The binder covered a largely nonpolar patch of helices and connecting loops on a Stenotrophomonas transcriptional regulator. It was a minibinder of 90 residues, and it met this surface mainly with its second and third helices.

Target sequence: MITICDSPRMDALDRAVKAAGGVTSLATHLGVRQSAVSNWRSRGRVPPAMAIPIESVTGVSRHDLCPEIFGPFAGLAPVTKRDLLAKLGLSNDAHLAVVLGLPVDRVAAWEVDAAVPALPSVLALLGPAVGAPSPCVDTDPDVGRIGPVDTA

Starting binder: GDDDDDEDEDEDIREIFRLLKRYLGPEYFRIRKRLIRNILKLLRSGELSKRSSRRLYRFLRRQLRRIFPGNRREFRRVMRLIFRYIRKRN

At the start, binder helix 2 laid L35 against target A124 and L125, I39 against V99, and L42 against H95 and V98. From helix 3, L56 rested on target L88, and F59 on K87, L88 and L125. Polar binder residues, including N38, S52 and R55, hydrogen-bonded to the target's backbone.

Nothing was measured in the lab; all structures and effects were computed. Each design was made from, and compared with, the best one so far, called the parent.

V78A was predicted to leave binding about the same. This helix 4 position had no stable contact with the target as either valine or alanine, and although the pose shifted, the starting binder remained the parent.

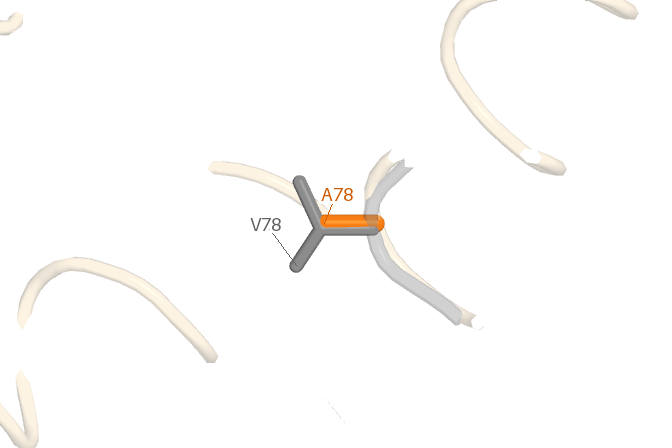
V78A, with no target residue near enough to draw; close-ups show the old side chain in gray, the new one in orange and target residues in blue. Only one of the repeated predictions is pictured each time, with dashes for its possible hydrogen bonds; the text follows the consensus of the predictions, so the two can differ.

K33S with S52E was predicted to bind better, and became the parent. Position 33 stayed out of contact. In helix 3, serine 52 had hydrogen-bonded to the backbone of target G89, whereas the longer glutamate bonded to both the backbone and side chain of S91. A carboxylate is a good acceptor for such a loop, making S52E the likelier cause, but the substitutions were not separated, and the shifted pose also brought binder I31 onto target P120.

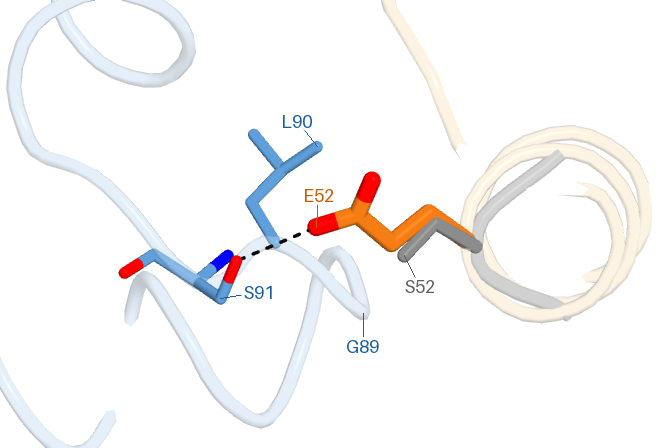
S52E beside target G89, L90 and S91.

L56K was computed to be strongly unfavorable. The leucine had packed against target L88, and with lysine the binder could no longer be placed reliably. The probable cause was the cost of burying a charge among nonpolar side chains.

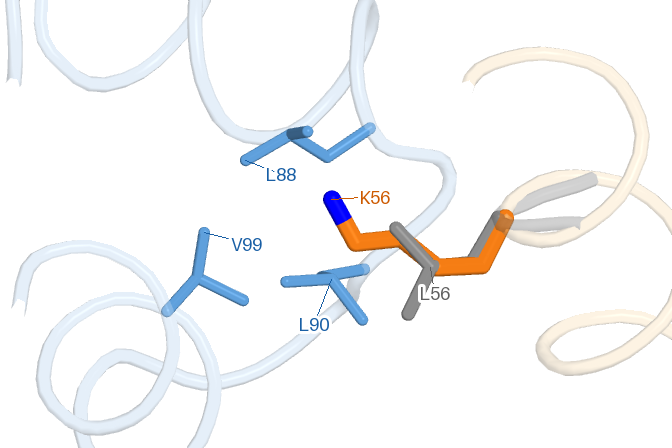
L56K laid onto the parent's pose, near target L88, L90 and V99.

F59L, one turn along helix 3, was predicted to weaken binding greatly. The phenylalanine had spanned target K87, L88 and L125, while leucine reached only L88. Being hydrophobic was apparently not enough here, since the ring's breadth let it bridge two segments of the target.

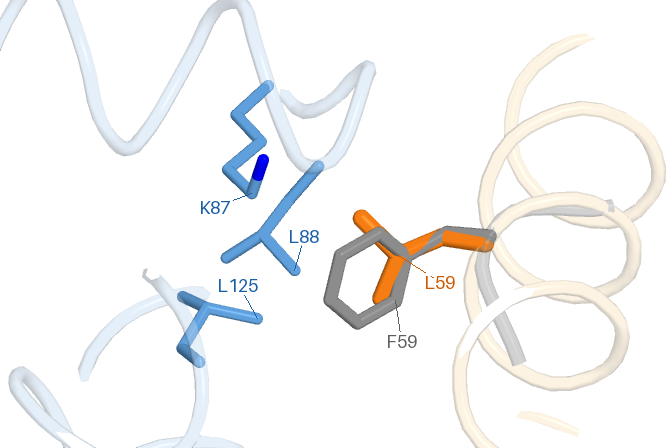
F59L with target K87, L88 and L125.

The design carrying L42M and L48S was predicted to bind much worse. Methionine 42 kept target H95 and V98 but exchanged L90 for V99. In the loop after helix 2, serine 48 only grazed H95, which leucine had covered. The shifted pose let binder I31 reach target A124 and binder E52 hydrogen-bond to H95, evidently without making up the loss.

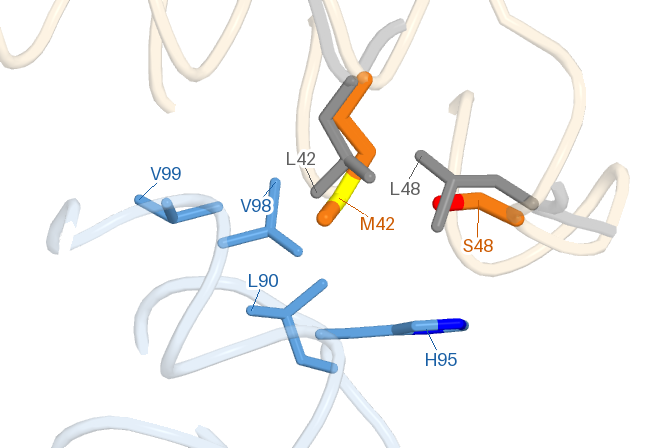
L42M and L48S among target L90, H95, V98 and V99.

L42M alone was also computed to be strongly unfavorable. The pose moved, and methionine again touched target H95 and V98 but missed L90. Branched leucine seemed to fit this spot better than a flexible, unbranched chain. Since this substitution was so costly by itself, the effect of L48S remained unknown.

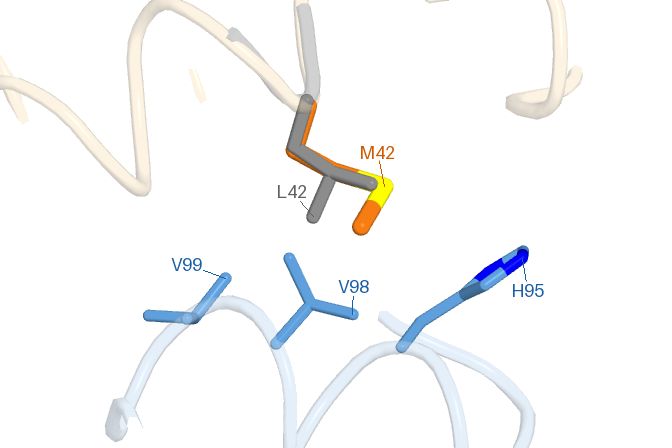
L42M next to target H95, V98 and V99.

Together, R32Q, L35A, I39F and R66D were predicted to weaken binding severely, and no reliable pose emerged. In the parent, R32 had hydrogen-bonded to the backbone of target A124, L35 had covered V99, A124 and L125, I39 had touched V99, and R66 had lain against A129. Alanine may have left a cavity, and phenylalanine may have crowded V99, but no single substitution could be blamed.

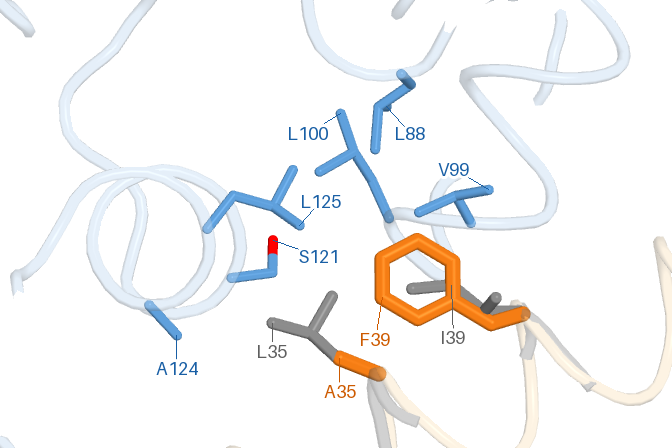
L35A and I39F laid onto the parent's pose, with target L88, V99, L100, S121, A124 and L125.

Q63F was predicted to strengthen binding, and was carried forward. The glutamine in helix 3 had only brushed target L125 and G127, while phenylalanine packed against L125. The ring plausibly extended the nonpolar surface next to binder F59. The gain came despite a shift that took binder L35 off target V99.

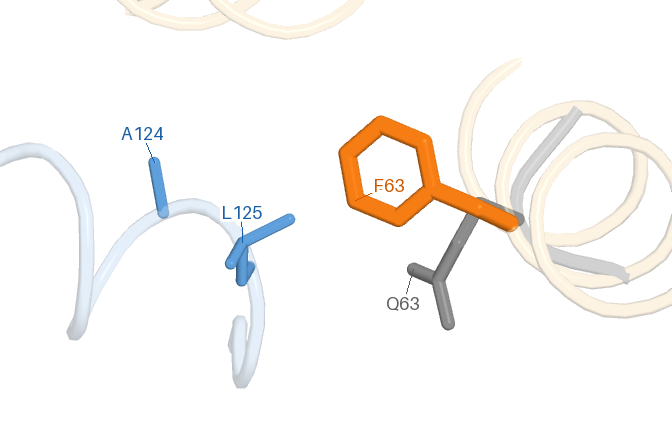
Q63F beside target A124 and L125.

The combination of D10T, L20M, P69A and V78A was computed to be favorable, and became the parent. None of these positions, in helix 1, a loop and helix 4, held a stable target contact before or after. In the new pose, binder L35 regained target V99 but left A124, binder R55 hydrogen-bonded to the backbone of A86, and binder F63 slipped from its packing on L125. An indirect effect through the binder's fold was possible, but the contacts did not clearly explain the gain.

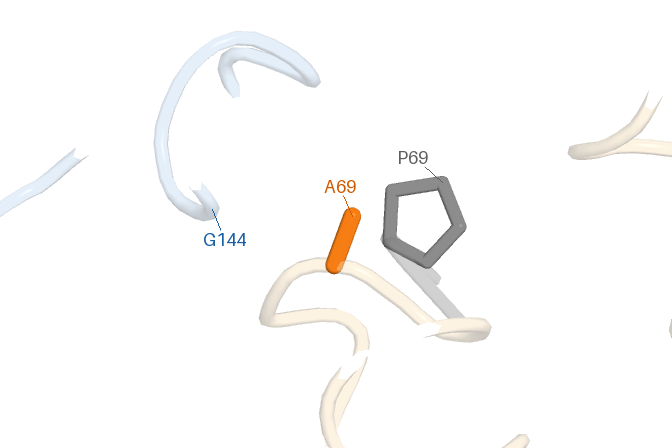
P69A with target G144.

With R32Y, L56I, F63L and A69T, the design was predicted to bind far worse. Tyrosine 32 kept the packing that arginine by then made on target A124 and added V130. Isoleucine 56 kept L88 and added L90. Leucine 63 only skimmed A124, where phenylalanine had skimmed L125 too, and position 69 stayed clear. Binder L35 traded target S121 for A124. The added contacts evidently did not mean a better fit, and the cause stayed unresolved.

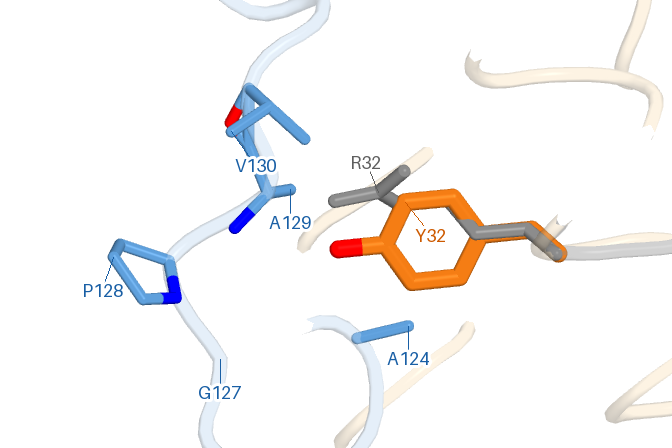
R32Y near target A124, G127, P128, A129 and V130.

R32Y paired with L35F was predicted to weaken binding sharply. Tyrosine lay against target A124 as arginine had. Phenylalanine 35 kept V99 and L125 but lost S121, and binder R55 lost its bond to target A86. Two rigid rings may have disturbed the seating of helix 2. R32Y had now appeared in two much poorer designs, though never alone.

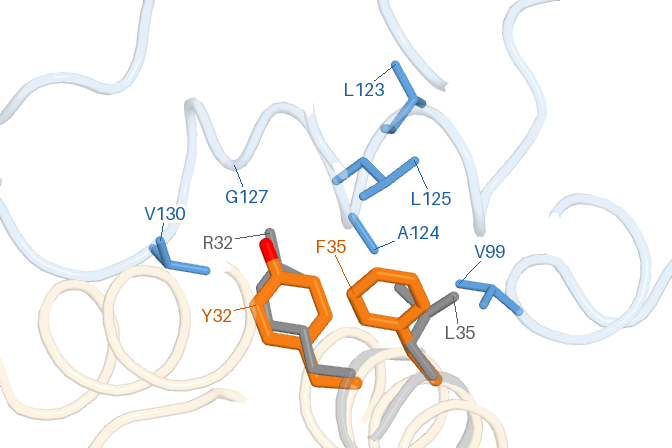
L35F and R32Y with target V99, L123, A124, L125, G127 and V130.

D4E with K88P was computed to be roughly neutral, so the parent stood. Neither position, one near the binder's N terminus and the other at the end of helix 4, engaged the target. A shift brought binder E27 onto target P48 and A49, and binder Y28 onto P135, but these peripheral contacts gave no apparent benefit.

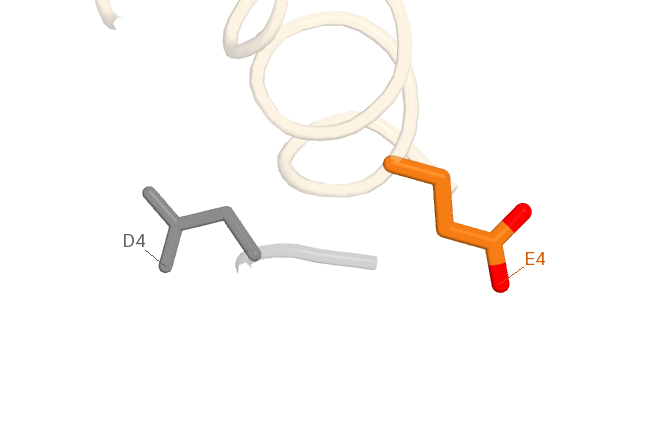
D4E, with no target residue close enough to show.

R32K, N38D, L48R and F63L together were computed to be highly unfavorable, leaving no dependable pose. Binder N38 had packed against target V98 and V99 and hydrogen-bonded to their backbone. Aspartate lacks the amide's donor group and would probably be repelled by backbone carbonyls. Arginine also replaced the leucine covering target H95, while the changes at 32 and 63 faced A124 and L125. Any of them could have contributed.

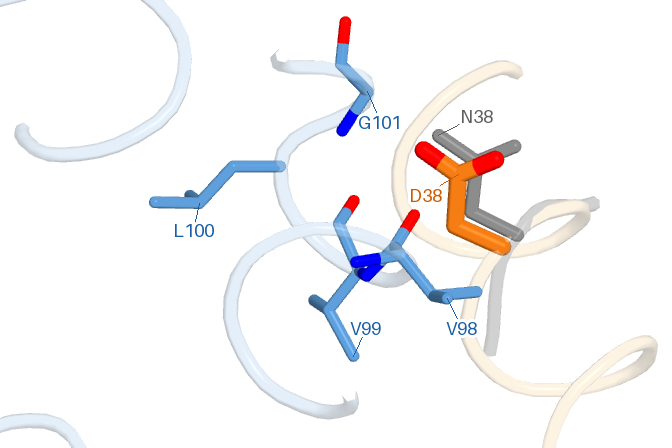
N38D laid onto the parent's pose, beside target V98, V99, L100 and G101.

F29Y was predicted to bind worse. Neither ring at this helix 2 position made a lasting target contact. The pose shifted, with binder L35 moving from target V99 to A124 and binder R55 losing its bond to A86. The hydroxyl may have disturbed the binder's own packing, but no direct contact explained the result.

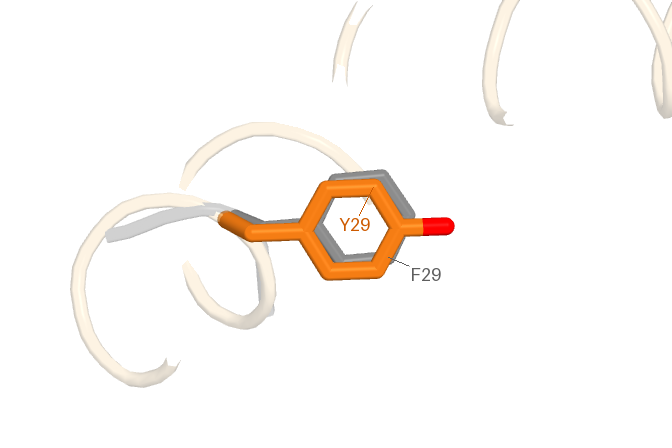
F29Y, with no target residue in drawing range.

I82A made no appreciable difference to predicted binding, and was not kept. This helix 4 position was off the interface in both forms. The shifted pose separated binder L42 from target L90 and binder R55 from A86, a warning against explaining any result by one of those losses alone.

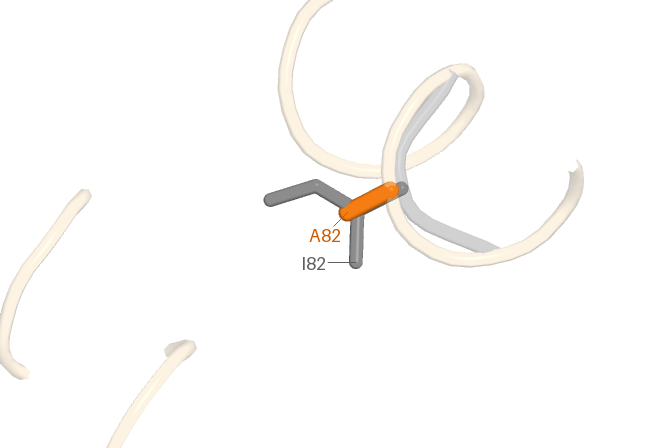
I82A, with no target residue nearby to show.

N38K was predicted to weaken binding. Lysine still lay against target V99, but it lost the packing on V98 and the asparagine's hydrogen bonding to the backbone of both valines. Binder R55 also left target A86. The short, neutral amide seemed better matched to this helix end than a long, charged chain.

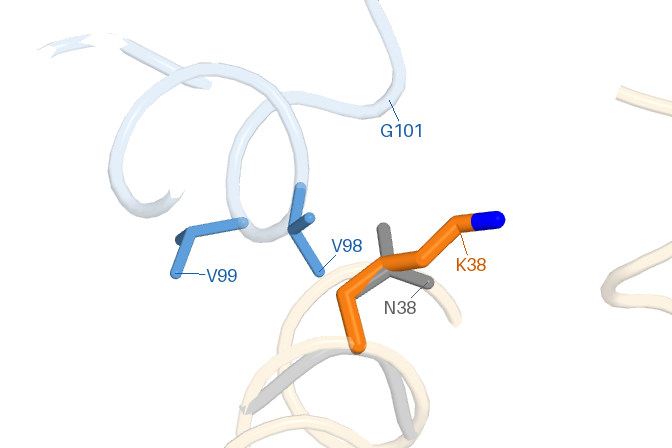
N38K beside target V98, V99 and G101.

The best design overall carried D10T, L20M, K33S, S52E, Q63F, P69A and V78A. It was predicted to bind far better than the starting binder, and its interface was modelled with confidence.

Final binder: GDDDDDEDETEDIREIFRLMKRYLGPEYFRIRSRLIRNILKLLRSGELSKRESRRLYRFLRRFLRRIFAGNRREFRRAMRLIFRYIRKRN

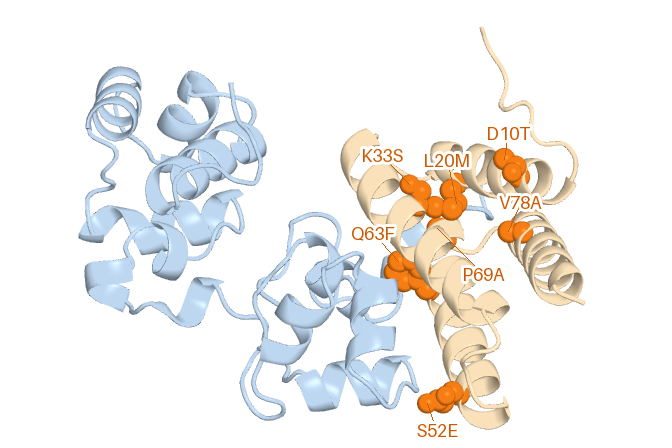
The whole final complex, with the target in pale blue, the binder in pale orange and side chains that differ from the start as orange spheres.

For this target, the predictions favored a closely fitted nonpolar core edged with hydrogen bonds. The clearest preferences were binder L42 against target L90, H95 and V98, an uncharged, nonpolar L56 against L88, and the F59 ring across K87, L88 and L125. Binder L35, I39 and L48 completed the core, though they were changed only in combinations. Phenylalanine was favored over glutamine at 63, even if its packing on target L125 did not persist.

At the rim, the predictions favored binder N38 on the backbone of target V98 and V99 and, less certainly, E52 at target S91. They argued against methionine at binder position 42, lysine at 38 or 56, leucine at 59, tyrosine at 29 and, tentatively, tyrosine at 32. Throughout, well-matched side chains appeared to matter more than touching more of the target.